The starting design is an 81-residue minibinder that sits against an acyltransferase from Alphaproteobacteria, pairing three strands with the target's backbone and laying two helices across the adjoining face. All structures and binding effects described here are computed predictions, not measurements.

Target sequence: MLATYGGAIRIEDHVSVNPYSVLYGHGGLDVGEGTRIAAHVVVVPANHGIEPDAPIRVQPMITRGIRIGADVWIGAGVRILDGAEIVPGCVLAAGAVVLPSLRTEPMGIYGGVPARRIGSRIKPEEAP

Starting design: SRVILESPGPHPALVAHDFEVGPGAAERLQLQFKITQEHEEEFESIMDVLFHDGDEALFQRRFEEFHDRTREEFERRLAAQ

Predicted starting complex, target first:
Amino acid sequence: MLATYGGAIRIEDHVSVNPYSVLYGHGGLDVGEGTRIAAHVVVVPANHGIEPDAPIRVQPMITRGIRIGADVWIGAGVRILDGAEIVPGCVLAAGAVVLPSLRTEPMGIYGGVPARRIGSRIKPEEAP
Amino acid sequence: SRVILESPGPHPALVAHDFEVGPGAAERLQLQFKITQEHEEEFESIMDVLFHDGDEALFQRRFEEFHDRTREEFERRLAAQ
Repeated sequence: MLATYGGAIRIEDHVSVNPYSVLYGHGGLDVGEGTRIAAHVVVVPANHGIEPDAPIRVQPMITRGIRIGADVWIGAGVRILDGAEIVPGCVLAAGAVVLPSLRTEPMGIYGGVPARRIGSRIKPEEAP
Repeated sequence: SRVILESPGPHPALVAHDFEVGPGAAERLQLQFKITQEHEEEFESIMDVLFHDGDEALFQRRFEEFHDRTREEFERRLAAQ
């Protein structure tokens, strides 16, 4: 059974992707306008079931999908896993591994394995 | 303006050569995507090295070879159009 977004990769205007990046579309992948994806990024909107009573290879694929907003900068070597939602304006530092549990905020900067918030593009004195 | 890449099968993947979405990009991206789909078995075998074996060195070597070969094929087909 294919998910609602199964088989579709949707890429908006002005998105750029550098070489050696892999964009899967299993559960659906949306990439918002102006997003910049550096080299060697892997985006995987799929997962295996890991129930303990059967081998992983026979368990059905889980396909939640991945949504990447507008004006996101994804650094080289970043891995984005099934179910991740990256809201507009975020930065993913090079080498980060983004799990579906990460809650992003607009203009946030995230890095590490697993990725966590390390900053924001918005300076405190500029907030209303 | 936006590009939608869809496959009749359940495993759509794009191996990116280097692109920016804009006027006239859809045809080029559809071709890149089509070539990836035409080599799905080899591609998935390479990705299994990464996902199942965890052998990053072997993965990197085989993936770079695959990427460069499919990029050459893409350029040949694009030139023939």

Binder Val3, Leu5, Leu14, Ala16, Phe19 and Val21 form backbone hydrogen bonds along the target from Ile9 to Leu23. On the binder's first helix, Phe43, Glu44, Met47 and Phe51 surround target Tyr24; on its second, Phe63, Glu64, His67 and Asp68 gather around target Tyr20. Each mutant carries binder substitutions made on the parent, meaning the best design so far.

The mutant with Ala13 to Pro and Asp18 to Asn is predicted to bind far less avidly than the parent. Ala13 originally rests on target Tyr24 and Asp18 on target Pro19, but the mutant cannot be placed reliably. Proline may distort the second strand, although the two effects cannot be separated.

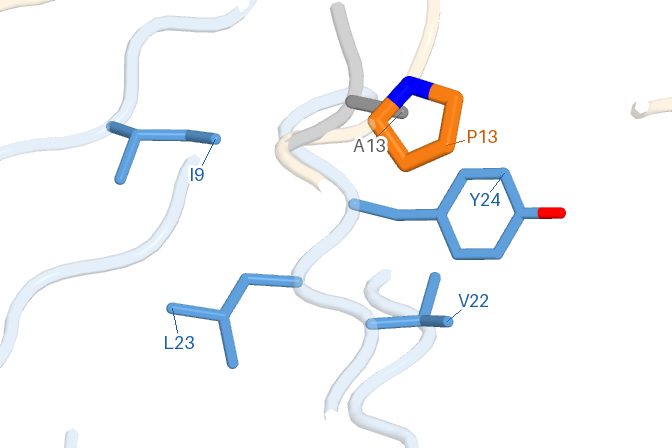
Ala13 to Pro, with the old side chain gray, the new one orange, and target Ile9, Val22, Leu23 and Tyr24 blue. Only one of the repeated predictions is pictured each time, with dashes for its possible hydrogen bonds; the text counts only contacts that most of the models share.

Summary for Ala13 to Phe with Phe19 to Ile: a large predicted setback. Phe13 still meets target Tyr24. Ile19 keeps its backbone bond and packing with target Val17 but loses target Ile11, and binder Glu20 leaves target His14 and Ser16. The smaller, branched side chain may seat the third strand poorly.

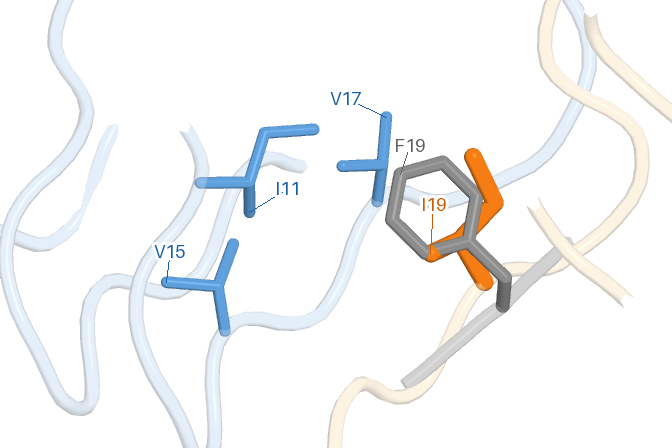
Phe19 to Ile, beside target Ile11, Val15 and Val17.

The binder is changed by His11 to Ser and Met47 to Ala, and severe impairment of binding is predicted. Serine preserves the loop's hydrogen bond to target His26. Ala47, however, no longer reaches target Tyr24, which also loses its hydrogen bond with binder Glu44. Uncovering that ring is a plausible cost.

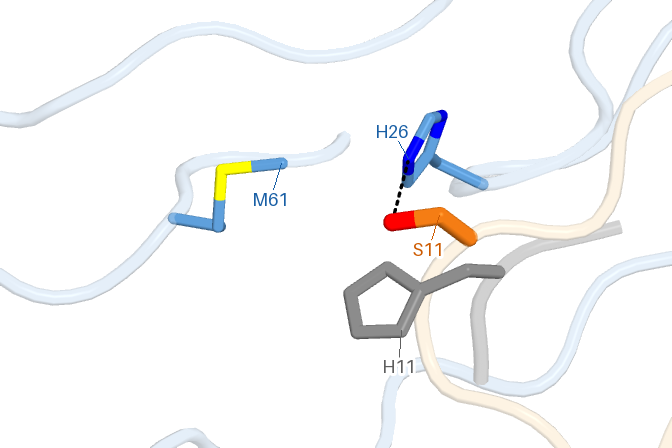
His11 to Ser, with target His26 and Met61.

Built from the parent with Asp18 to Ile and Phe19 to Met, the next mutant is computed to be much the weaker binder. Ile18 only grazes target Pro19. Met19 shifts to target Asn18, giving up target Ile11 and Val17, backbone bond included, which suggests that strand pairing is disturbed.

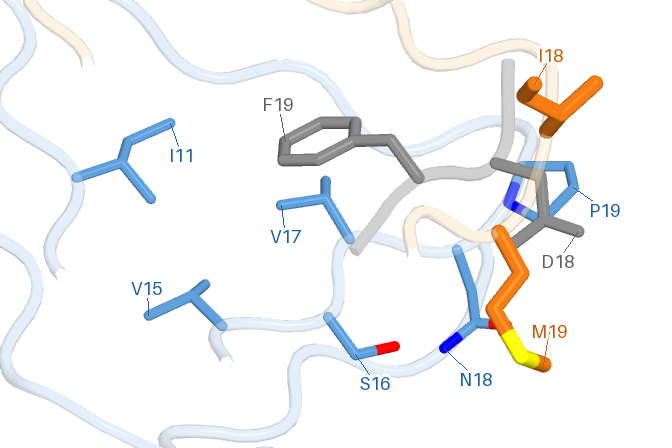
Phe19 to Met and Asp18 to Ile, near target Ile11, Val17, Asn18 and Pro19.

With Leu5 to Pro and Ala16 to Met, the binder is expected to hold the target far less avidly. No dependable arrangement of the complex emerges. Proline lacks the amide hydrogen that Leu5 can offer in pairing with target Ile9, and methionine may crowd alanine's place against target Val17 and Ser21.

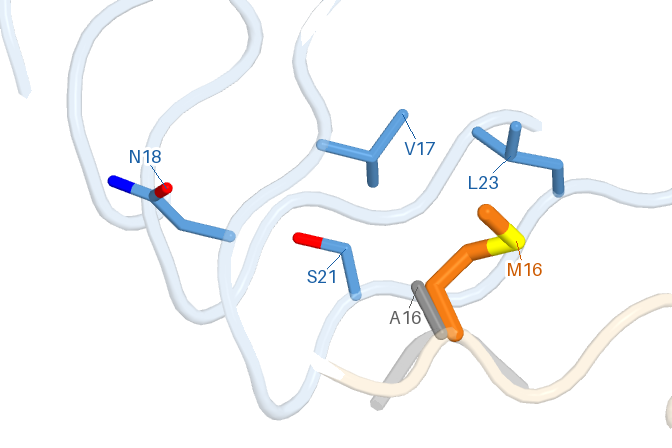
Ala16 to Met, among target Val17, Asn18, Ser21 and Leu23.

For His11 to Arg with Phe33 to Leu, the prediction is a setback. Arg11 leans on target His26 without the former hydrogen bond. In the first helix, Leu33 loses phenylalanine's faint contact with target Ile9, and binder Leu5 stops packing there too. Either site could be responsible.

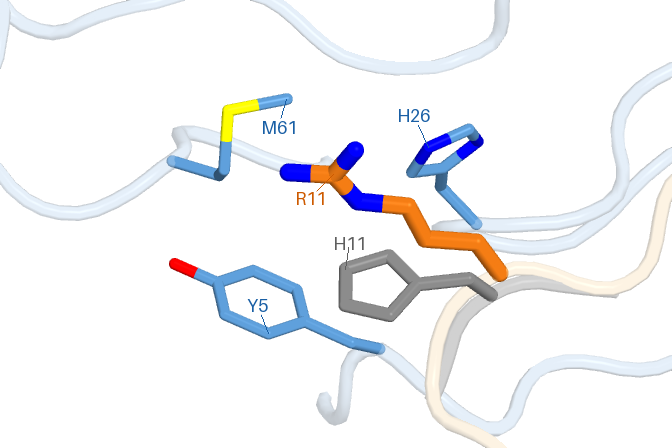
His11 to Arg, with target Tyr5, His26 and Met61.

Changing Asp18 to Asn and Glu64 to Trp sharply impairs modelled binding. Asn18 stays on target Pro19, while Trp64 keeps target Tyr20 and adds target His40. No contact is lost, so the contacts do not explain the result.

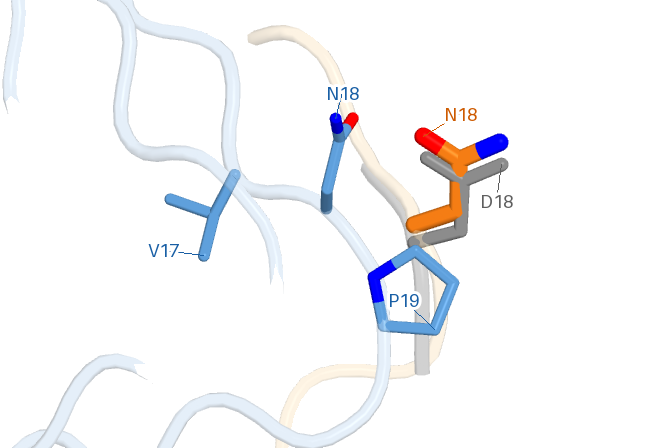
Asp18 to Asn, beside target Val17, Asn18 and Pro19.

The mutant built with Ile4 to Val and Phe63 to Leu is predicted to be the stronger binder, and becomes the parent. Both smaller side chains keep their target partners: Arg10 for Val4, and Tyr20 and Val22 for Leu63. Binder Glu64 now reaches target His40 and binder His67 reaches target Pro19, while binder Asp68 loses its hydrogen bond to target Tyr20. The second helix may settle more comfortably, but neither substitution can be credited alone.

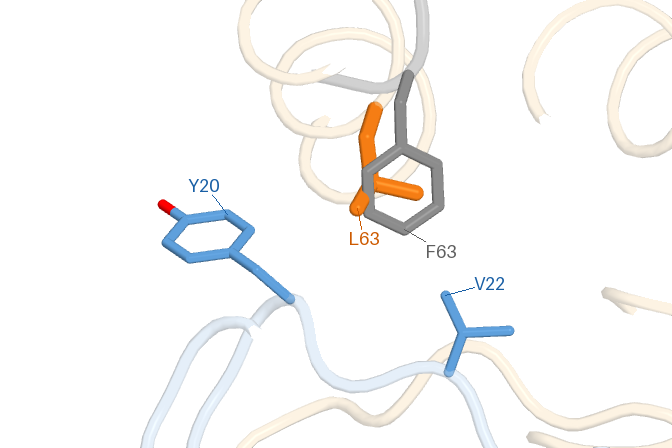
Phe63 to Leu, against target Tyr20 and Val22.

The mutant with Arg2 to Lys and Phe43 to Ala is expected to bind far less avidly than this parent. Lys2 loses the salt bridge to target Glu12 yet remains near the positive target Arg10. Ala43 trades packing on target Val22 and Tyr24 for a hydrogen bond from its backbone to that tyrosine, probably a poor return for a large hydrophobic ring.

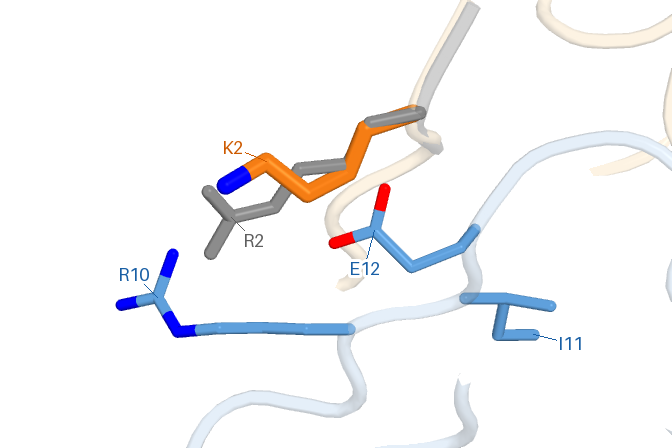
Arg2 to Lys, near target Arg10, Ile11 and Glu12.

Summary for Asp18 to Gly with Gln60 to Arg: a predicted improvement, and both are carried forward. Where Gln60 only brushes target His40, the longer arginine extends from the second helix to pack against it and form a hydrogen bond. Gly18 has just light contact with target Val17, Asn18 and Pro19, but may ease the turn between strands. Either could supply the gain.

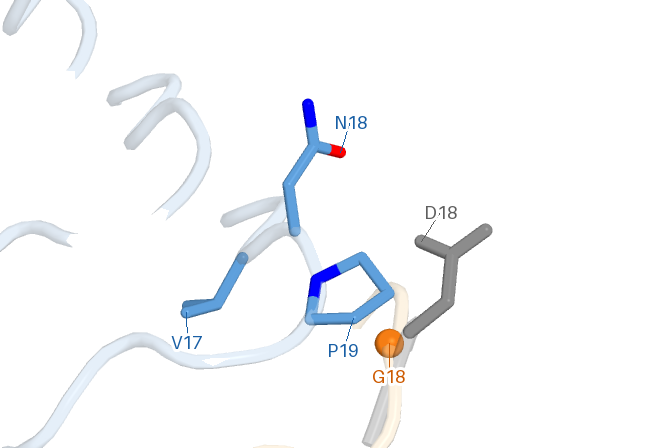
Asp18 to Gly, beside target Val17, Asn18 and Pro19.

The binder takes Leu5 to Ala and Ala13 to Arg, and what follows is a large computed impairment. Arg13 still lies on target Tyr24. Ala5 abandons target Ile9 and takes over binder Val3's backbone pairing with target Ile11. The first strand appears to slip, suggesting that leucine's hydrophobic side chain holds it in register.

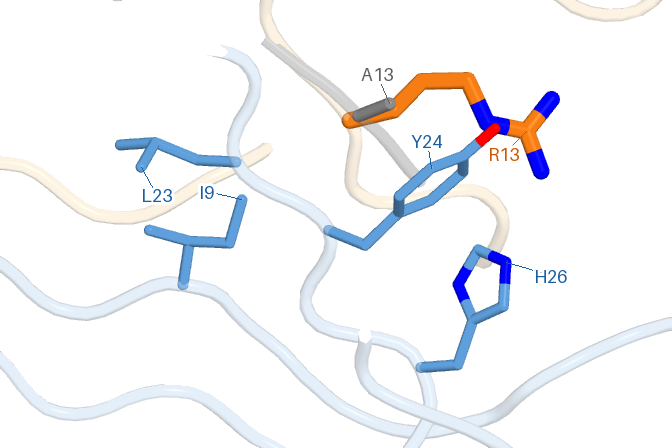
Ala13 to Arg, with target Ile9, Leu23, Tyr24 and His26.

Made from the parent by Phe33 to Leu and Arg60 to Gln, this mutant is modelled as the weaker binder. Gln60 lets go of target His40, and Leu33 again misses target Ile9. Binder Glu44 and Phe51 also disengage from target Tyr24. This fits a useful role for Arg60 without isolating it, since Phe33 to Leu also figures in an earlier setback.

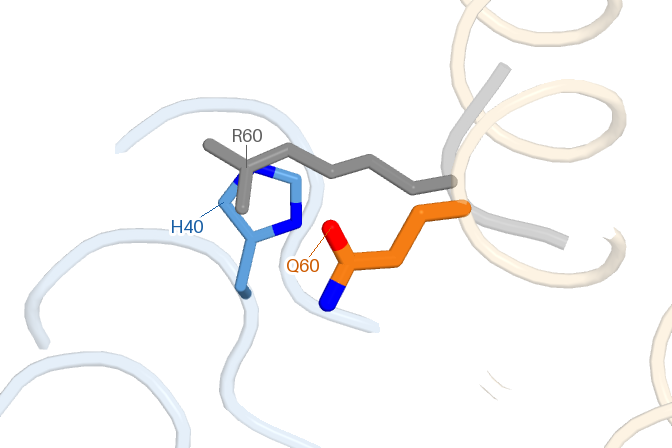
Arg60 to Gln, beside target His40.

The mutant with His17 to Phe and Glu56 to Asp is predicted to bind about as well as the parent, which is retained. Either ring at loop position 17 merely skims target Pro19, and the shorter Asp56 keeps the salt bridge to target Arg79. Preserving the charge may be enough here.

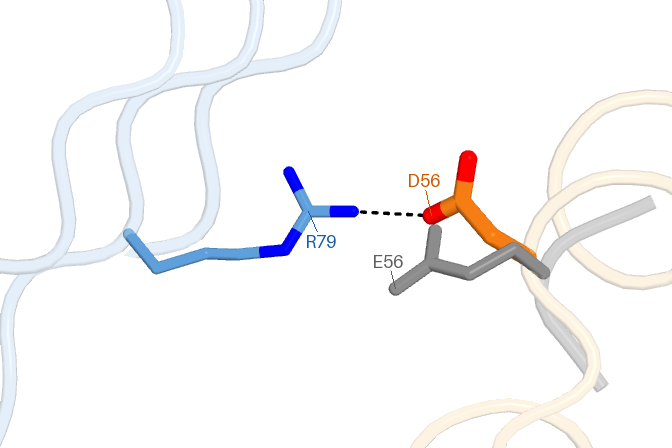
Glu56 to Asp, with target Arg79.

Val4 to Trp with Glu6 to His amounts to a predicted setback. The two first-strand positions keep their packing on target Arg10 and Ala8, respectively, and His6 adds a hydrogen bond to the backbone of target Gly6. Binder Pro12 comes off target Gly7, but the contacts offer no clear explanation.

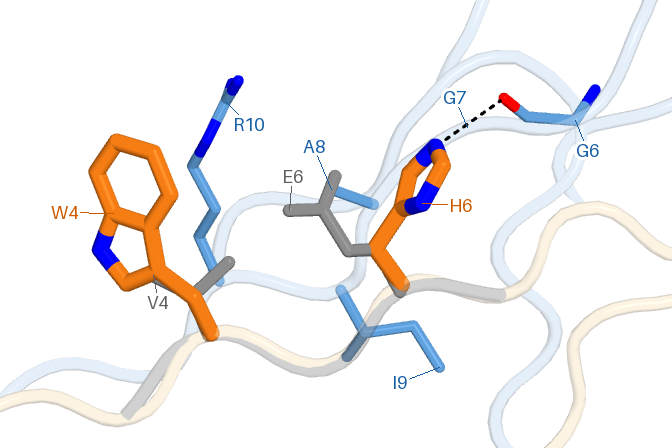
Glu6 to His and Val4 to Trp, along target Gly6 through Arg10.

The binder is changed by Gln30 to Lys and Phe59 to Arg, and predicted binding suffers badly. Position 30 has no lasting target contact in either form. Phe59 lightly touches target Val42 and Arg79, whereas Arg59 brings a positive charge close to that arginine. Repulsion may contribute, as may the loss of binder Glu44 and Phe51 contacts with target Tyr24.

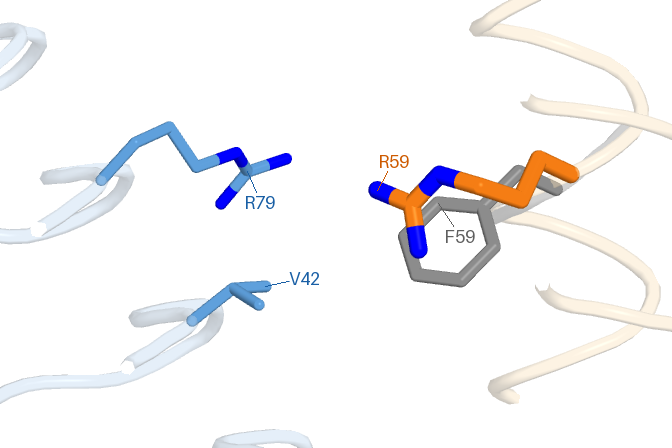
Phe59 to Arg, near target Val42 and Arg79.

Built with Leu14 to Ile and Phe59 to Leu, the mutant is expected to be a weaker binder than the parent. Ile14 keeps the backbone bond to target Leu23 and adds packing there, while Leu59 loses the touch on target Val42. Binder Leu5, Glu44 and His67 lose contacts with target Ile9, Tyr24 and Pro19, respectively. Both replacements of Phe59 accompany losses elsewhere, so its ring may help position the helices.

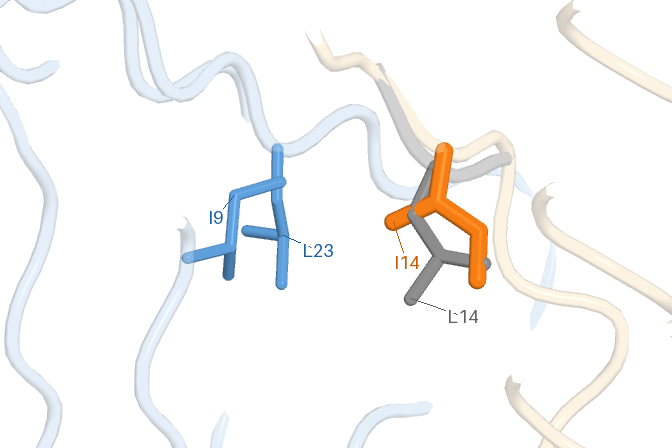
Leu14 to Ile, with target Ile9 and Leu23.

The best design overall carries Ile4 to Val, Asp18 to Gly, Gln60 to Arg and Phe63 to Leu. It is predicted to bind far better than the starting design, with a confidently modelled interface.

Final design: SRVVLESPGPHPALVAHGFEVGPGAAERLQLQFKITQEHEEEFESIMDVLFHDGDEALFRRRLEEFHDRTREEFERRLAAQ

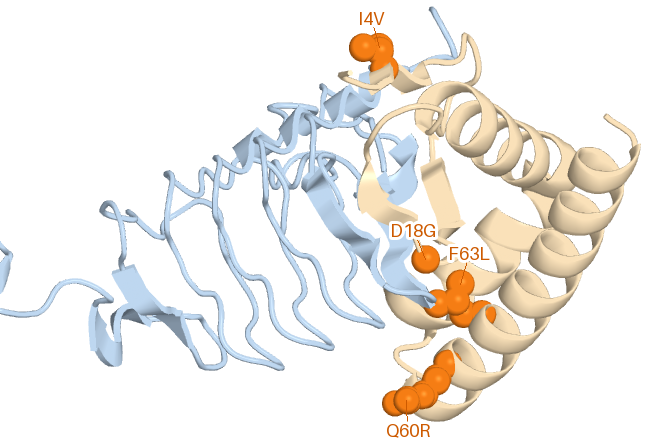
The final complex, with the target pale blue, the binder pale orange and the side chains that differ from the start as orange spheres.

The predictions favor a binder that keeps its backbone pairing through Val3, Leu5, Leu14, Ala16, Phe19 and Val21. Within those strands, they favor leucine at 5 against target Ile9, phenylalanine at 19 against target Ile11 and Val17, valine at 4, and small alanines at 13 and 16. In the loops, they prefer His11 bonded to target His26, and glycine at 18.

On the helices, the favored binder covers target Tyr24 with bulky hydrophobic residues at 43, 47 and 51 and hydrogen bonds to it through Glu44. It also sets Leu63 on target Tyr20 and Val22, Arg60 on target His40, and an acidic residue at 56 opposite target Arg79. Because substitutions come in pairs, these individual preferences remain inferences. The predictions argue against proline in the strands, trimming the side chains over target Tyr24, placing positive charge beside target Arg79, and replacing binder Phe33 or Phe59 simply because they make little direct contact.